Fitting a helical minibinder to a bacterial DUF1722 protein

A surface that mixes hydrocarbon with charge poses a chemical problem: a partner must shield nonpolar groups from water without stranding polar ones. The target here, a bacterial DUF1722 domain-containing protein, presents such a mixture on its helices, and the binder is a two-helix protein of 63 residues. All structures are predicted, and each effect described reflects a computed assessment of the interface, not a measurement.

Target sequence: MSGARSSGVFIKFHAEHKLLLMSHSEKHCRQMGILLAQAPGRSSLNELSKKYEVLLLDGLKCMATVKKHVNVLQHMLGYFRELITADEKKEMLDIISQYAKSDLPLIVPLTLFRHYVRKYGVKYLADQYYLNPHPAELILKNHA

Starting binder sequence: MSKIKKLEKKVKKAMAKFVDAIHALVSFPGSPEERKKLEEEVRKAFRRVLRLLIKLLEAEEEQ

A model of the two together, with the target as the first chain:
């Protein structure tokens, strides 16, 4: 019971950072998910955390590119499939397309997604740290 | 404030610091040595979050 709870806490931690990690390396993000799925129990948390830490830092060495961000945005759009109107879906797709063409900085689609997460109460996305960047850092990174 | 609520507050603060450390690392165009220092900050912040989450789990099991 406690081993399942400690594994669940670590899995929840990973889930909350998943999109941020995915924007850097989908491969490493997937490897971290597999690592947690294979975790035995509470007594192995130190070993699990050391392996996770290596994957985390290796994944963060991968540059977050426009294509990777588009992949994350499209992934998030899937959570709204049964919630949003046709006009709202078109708006979200159009903004993603403009970002993909480098016509808009990343903060624009992120702000739009934050709005729809708030409007529709999408719990999983509301918990994502990906949607809560430092706006100044994000704007500077896109212009640099 | 209860033990669980105090730990939840500490976890929330540690999570914010962890995310900030990540943003600093991925935004930094510096030397390999400077990047290594930022990686260590991410590592420290990660370990603190995990330690606090373990403490929170243990406190919940005592109830």
């Amino acid at each position: 019971m406690s081993g399942a709870r400690s594994s669940g806490v670590f899995i929840k931690f990973h889930a909350e950072h998943k999109l941020l990690l995915m924007s850097h390396s989908e491969k490493h993000c997937r490897q971290m998910g597999i690592l947690l799925a294979q975790a035995p129990g509470r007594s192995s948390l130190n070993e699990l955390s050391k392996k996770y830490e290596v994957l985390l830092l290796d994944g963060l060495k991968c540059m977050a590119t426009v294509k990777k961000h588009v992949n994350v945005l499209q992934h998030m759009l899937g959570y709204f499939r049964e919630l949003i109107t046709a006009d709202e879906k078109k708006e979200m797709l159009d903004i993603i397309s403009q970002y993909a063409k480098s016509d808009l900085p990343l903060i624009v689609p992120l702000t739009l997604f934050r709005h729809y997460v708030r409007k529709y109460g999408v719990k999983y996305l509301a918990d994502q740290y990906y949607l809560n960047p430092h706006p100044a850092e994000l704007i500077l990174k896109n212009h640099a | 404030m209860s033990k669980i609520k105090k730990l939840e507050k500490k976890v929330k603060k540690a999570m914010a610091k962890f995310v900030d450390a990540i943003h600093a690392l991925v935004s930094f165009p510096g030397s390999p040595e400077e990047r290594k220092k930022l990686e260590e900050e991410v590592r420290k912040a990660f370990r603190r979050v995990l330690r606090l989450l373990i403490k929170l789990l243990e406190a919940e099991e005592e109830q």

Each candidate is made from, and compared with, the parent sequence, meaning the best design so far. Edited positions always belong to the binder.

The first candidate has asparagine in place of Met15, which lies against target Phe13 and His17, and isoleucine in place of Ala16, which makes no steady contact. The pair is expected to enhance affinity greatly and becomes the parent sequence. Asn15 hydrogen-bonds to target His17 and Tyr129, while Ile16 stays clear. An amide probably suits these polar groups better than methionine does, though neither edit is tested alone.

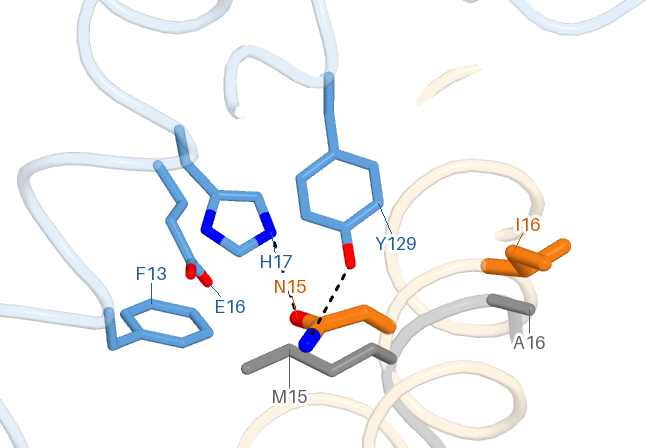
Asn15 and Ile16 near target Phe13, Glu16, His17 and Tyr129, with old side chains gray, new ones orange and target residues blue. Here and below, any dashes link polar atoms that lie close in one sampled model; some don't hold up in repeat predictions, and the text doesn't count them.

Next come tryptophan in place of Leu25, a neighbor of target Leu60, and phenylalanine in place of Leu57, beside target Arg5 and Val9. The result is predicted to be advantageous, and both edits carry forward. Trp25 spans target Leu57, Leu60 and Lys61, and Phe57 meets target Gly8, Val9 and Lys12. Either ring may help by covering more surface.

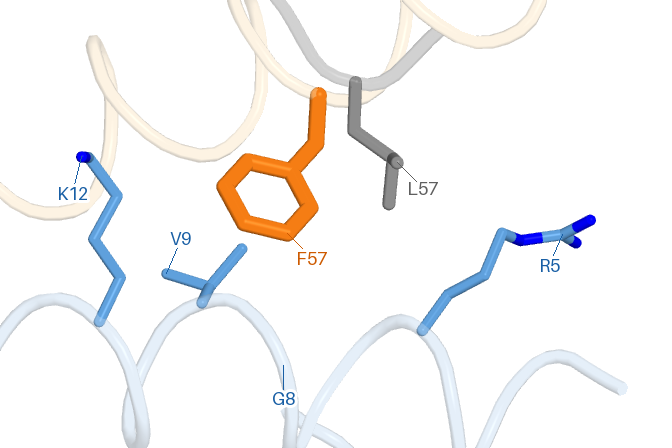
Phenylalanine in place of Leu57, with target Arg5, Gly8, Val9 and Lys12.

Binder Phe46 sits among target Phe13, Tyr52, Glu53 and Leu56, and Arg47 forms a salt bridge with that glutamate. Arginine in place of Phe46, with tyrosine in place of Arg47, is disfavored by the calculation and dropped. Both newcomers make polar contacts with Glu53, but Arg46 loses Tyr52 and Leu56, suggesting that charge pairing cannot replace the ring's packing.

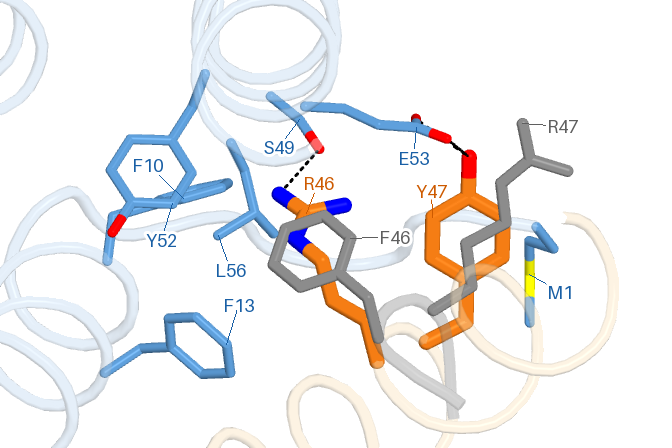
Arg46 and Tyr47, with target Phe13, Ser49, Tyr52, Glu53 and Leu56.

Another candidate puts tyrosine in place of Asp20, which has no steady partner, and isoleucine in place of Leu53, which touches target Val9, Lys12 and Phe13. The calculation is indifferent, so the parent sequence stays. Tyr20 reaches target Pro133, Leu138 and Lys141, while Ile53 keeps only Val9. These changes may cancel, or both may matter little.

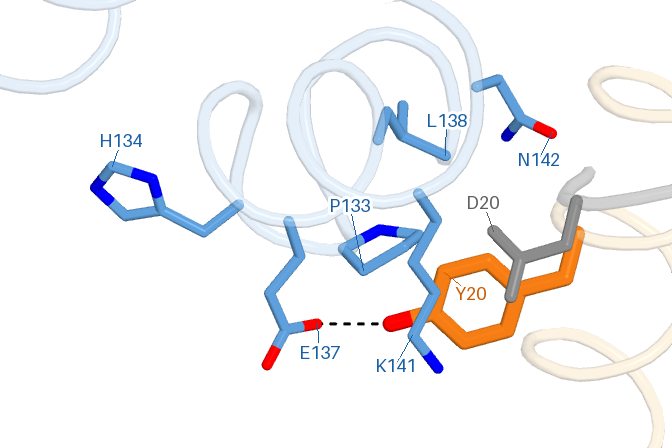
Tyrosine in place of Asp20, with target Pro133, His134, Leu138 and Lys141.

Tyrosine in place of Phe46, in the cluster around target Phe13, accompanies aspartate in place of Glu61, which pairs with target Arg5. This is predicted to be tolerated, without displacing the parent sequence. Tyr46 keeps the same neighbors and Asp61 keeps the salt bridge, so the relevant chemistry appears preserved.

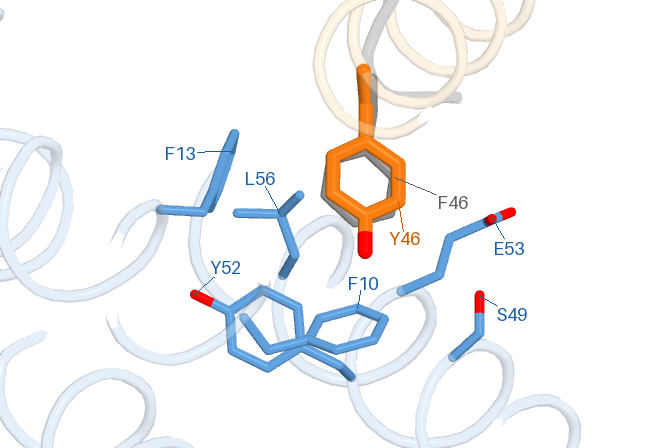
Tyrosine in place of Phe46, with target Phe13, Tyr52, Glu53 and Leu56.

With asparagine in place of the unengaged Asp20 and tyrosine in place of Leu53, beside target Val9, Lys12 and Phe13, predicted affinity is essentially unchanged. Neither edit is kept. Asn20 grazes target His134 and Pro135, and Tyr53 retains the leucine's contacts while hydrogen-bonding to target Glu16. That bond may merely replace one to water.

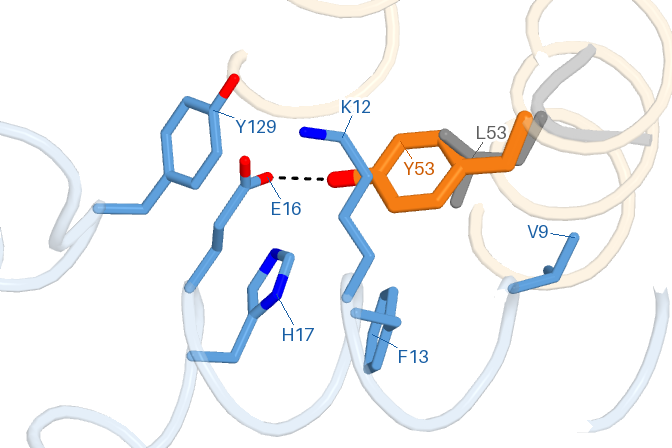
Tyrosine in place of Leu53, with target Val9, Lys12, Phe13 and Glu16.

Binder Arg43 pairs with target Glu53 and rests on target Leu57, while binder Glu61 pairs with target Arg5. Glutamate in place of Arg43, with isoleucine in place of Glu61, is predicted to be severely damaging and is discarded. Glu43 brings negative charge close to Glu53, and Ile61 loses hold of the target. Repulsion and the lost salt bridges could all contribute.

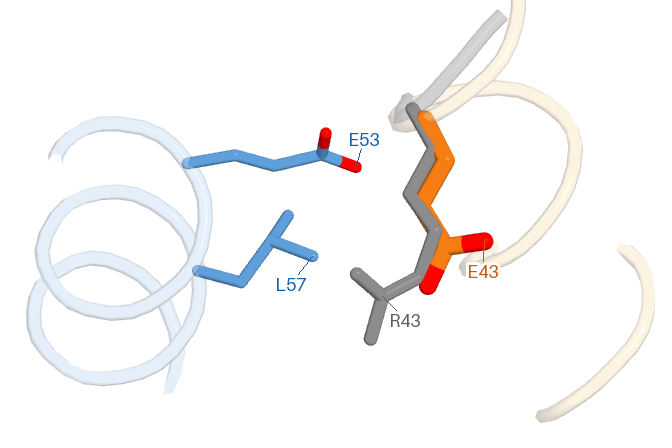
Glutamate in place of Arg43, with target Glu53 and Leu57.

The next edits are phenylalanine in place of Val49, which contacts target Phe13, and valine in place of Leu50, which contacts target Phe10. Together they are expected to reduce affinity sharply, and the parent sequence stands. The binder shifts: Phe49 meets target Val9, Val50 meets target Ser49, and binder Asn15 loses its bond to His17. Redistributing bulk seems to spoil the fit against the target's rings.

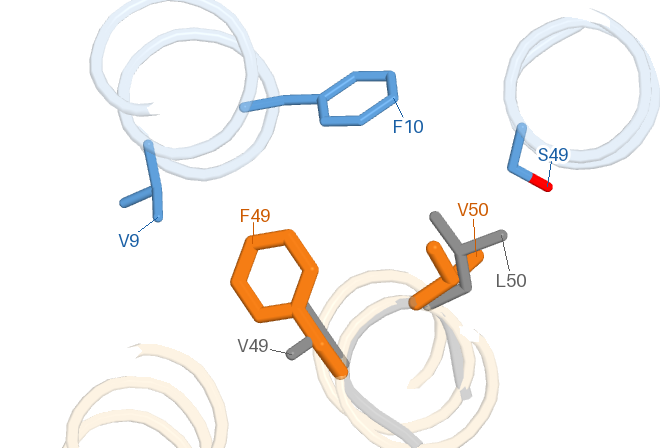
Phe49 and Val50 with target Val9, Phe10 and Ser49, the old binder overlaid on the new pose.

Binder Phe18 lies against target Phe13, His17 and Leu56, and Val19 touches target Pro133. The calculation strongly disfavors glutamine in place of Phe18 combined with methionine in place of Val19, so both are dropped. Gln18 hydrogen-bonds to His17 but loses Leu56, while Met19 reaches target Leu20, Tyr129 and Leu138. The missing ring plausibly outweighs these additions.

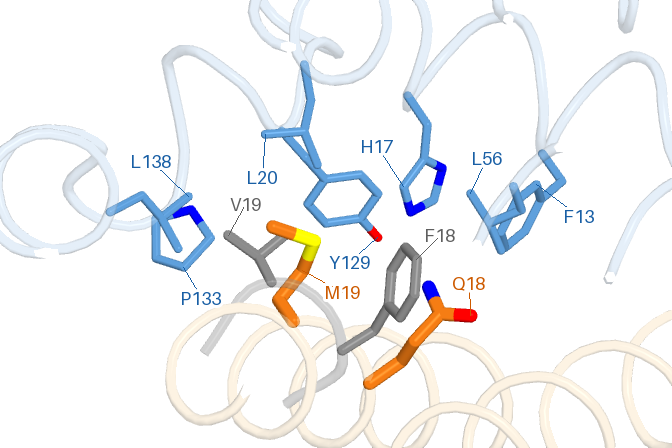
Gln18 and Met19, with target Phe13, His17, Leu20, Leu56, Tyr129 and Leu138.

Threonine in place of Ile54, which touches target Val9 and Leu45, comes with aspartate in place of Glu61, the partner of target Arg5. The combination is predicted to be neutral and is not adopted. Thr54 only brushes Val9, and Asp61 again holds the salt bridge. Packing at position 54 appears dispensable here.

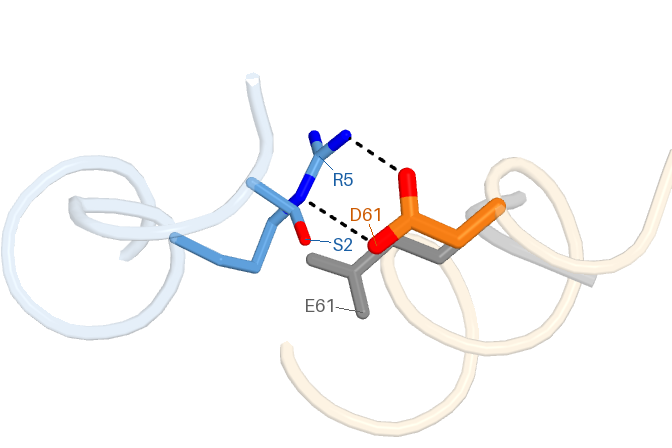
Aspartate in place of Glu61, with target Ser2 and Arg5.

A further candidate has lysine in place of Arg47, paired with target Glu53, and alanine in place of Leu53, against target Val9, Lys12 and Phe13. Expected affinity holds level, as does the parent sequence's standing. Both new side chains make only glancing contact, implying that neither the Arg47 salt bridge nor the leucine's bulk is essential.

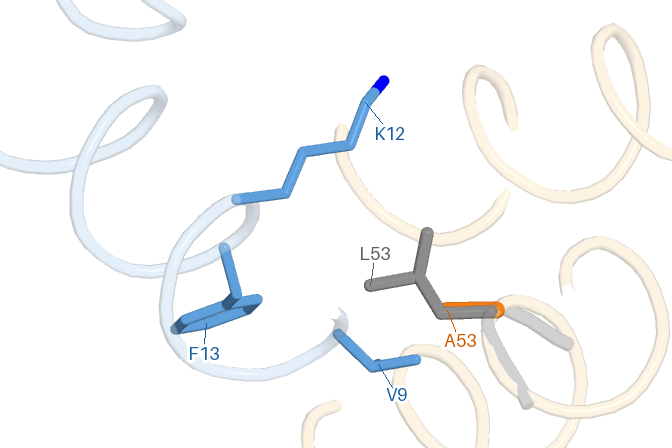
Alanine in place of Leu53, with target Val9, Lys12 and Phe13.

Aspartate in place of Phe18, amid target Phe13, His17 and Leu56, is combined with isoleucine in place of Arg43, the partner of target Glu53. A large loss of affinity is predicted, and neither edit survives. Asp18 scarcely reaches Phe13, Ile43 keeps target Leu57 but cannot form a salt bridge, and binder Asn15 loses its bond to His17. Either edit could be responsible.

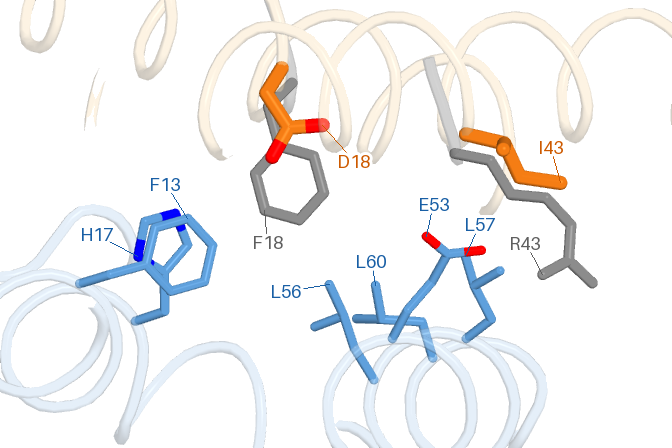
Asp18 and Ile43, with target Phe13, His17, Glu53, Leu56 and Leu57.

Binder Trp25 covers target Leu57, Leu60 and Lys61, and Leu50 touches target Phe10. Phenylalanine in place of Trp25, with tryptophan in place of Leu50, is favored by the calculation and becomes the parent sequence. The binder settles differently, with Phe25 retaining Leu60 and Lys61. Trp50 lies against target Phe10, Leu48 and Ser49 and hydrogen-bonds to the backbone of target Leu45. An indole offers both a broad face and a donor, which may explain the gain, although its effect is not isolated.

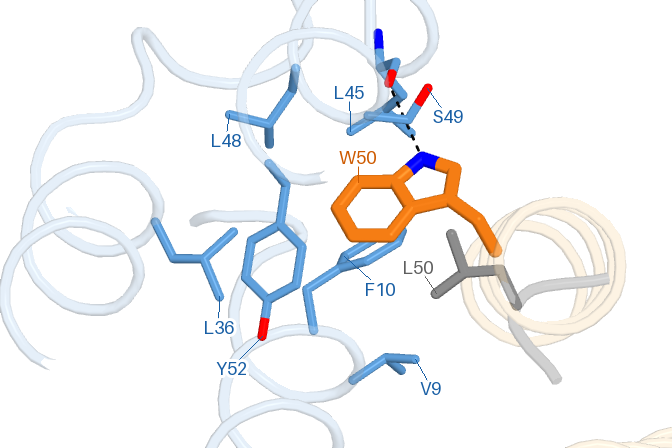
Tryptophan in place of Leu50, with target Phe10, Leu45, Leu48 and Ser49.

Lysine in place of Arg47, still paired with target Glu53, now joins arginine in place of Glu60, which grazes target Val9. The edits are predicted to be tolerated but are not retained. Lys47 again gives up the salt bridge, and Arg60 leans on Val9, a contact that apparently adds little.

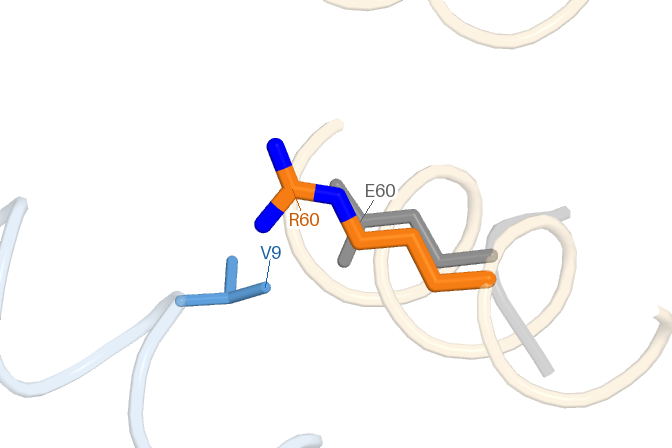
Arginine in place of Glu60, with target Val9.

Asparagine in place of Asp20, now touching target His134, accompanies glutamate in place of Phe46, which contacts target Phe13, Ser49, Tyr52, Glu53 and Leu56. This candidate is expected to reduce affinity and is set aside. Asn20 skims target Leu138, while Glu46 loses the aromatic neighbors and sits near the like-charged Glu53. Since Asn20 appears in an earlier neutral candidate, Glu46 is the likelier cause.

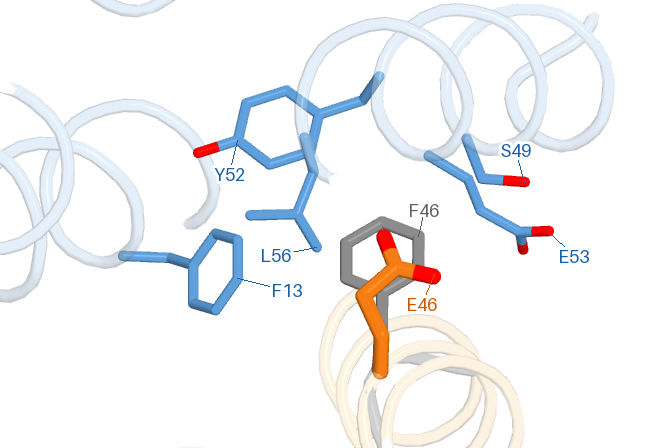
Glutamate in place of Phe46, with target Phe13, Ser49, Tyr52, Glu53 and Leu56.

Binder Ile22 rests on target Leu20 and Leu60, and binder Leu53 now touches target Val9, Phe10 and Phe13. Serine in place of Ile22, with lysine in place of Leu53, is predicted to be highly damaging, and the parent sequence remains. Ser22 loses Leu20 and Lys53 loses Phe10. Both bring polar groups to nonpolar surroundings, so the cost may be shared.

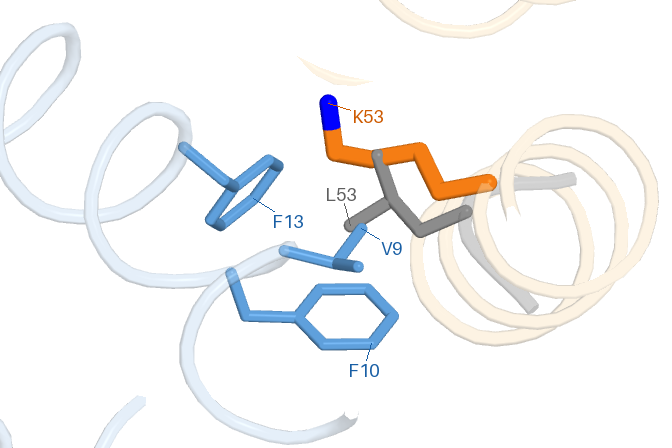
Lysine in place of Leu53, with target Val9, Phe10 and Phe13.

Alanine goes in place of both Asp20, beside target His134, and Leu53, beside target Val9, Phe10 and Phe13. The calculation shows no clear preference, and the edits are left behind. Ala20 has no steady contact and Ala53 keeps only Phe10. The preceding loss therefore probably reflects Ser22 or the lysine's charge more than the absence of leucine.

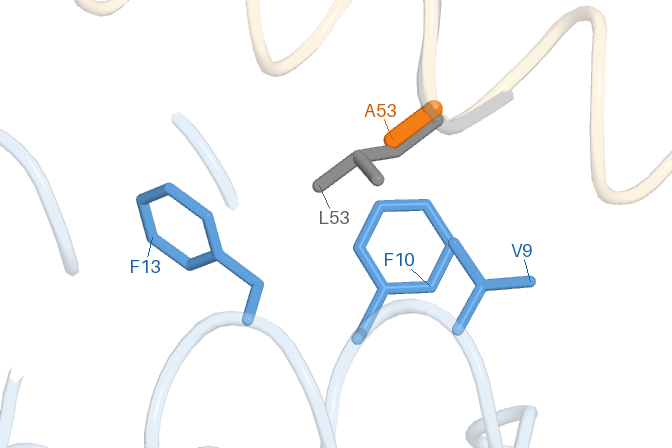
Alanine in place of Leu53, with target Val9, Phe10 and Phe13.

Tyrosine in place of Phe18, against target Phe13, His17 and Leu56, is paired with lysine in place of Arg47, the partner of target Glu53. Predicted affinity stays about the same, and the parent sequence is kept. Lys47 again only brushes Glu53. Tyr18 preserves the ring's contacts, adds target Tyr129 and hydrogen-bonds to His17 as binder Asn15 releases it, perhaps an even exchange.

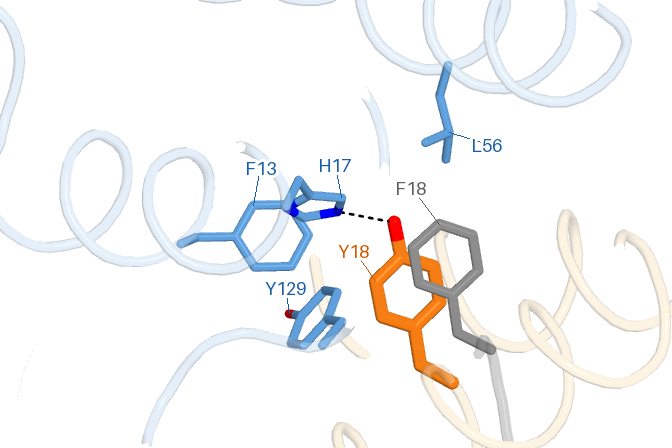
Tyrosine in place of Phe18, with target Phe13, His17, Leu56 and Tyr129.

The best design overall carries Asn15, Ile16, Phe25, Trp50 and Phe57. The calculation strongly favors it over the start and models its interface confidently, though whether it binds is unknown.

Final binder sequence: MSKIKKLEKKVKKANIKFVDAIHAFVSFPGSPEERKKLEEEVRKAFRRVWRLLIKLFEAEEEQ

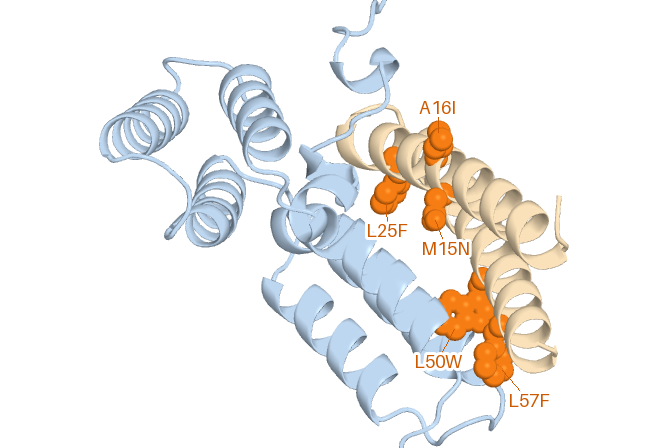
The final complex, with the target pale blue, the binder pale orange and side chains that differ from the start as orange spheres.

For this target, the predictions favor aromatic rings at binder positions 18 and 46, against target Phe13 and Leu56, with phenylalanine or tyrosine serving at either. They favor designs with tryptophan at 50 beside target Phe10, rings at 25 and 57, a small residue such as valine at 49, and isoleucine at 22 over target Leu20 and Leu60. The preferred polar partners are asparagine at 15, for target His17, and arginine at 43, for target Glu53. Because edits come in pairs, these individual assignments remain inferences.

Binder positions 20, 47, 54 and 60 appear more forgiving, and 53 accepts uncharged residues of varied size. The predictions argue against trading the central rings for charged or amide side chains, putting polar groups on the target's nonpolar patches, and bringing a carboxylate close to target Glu53.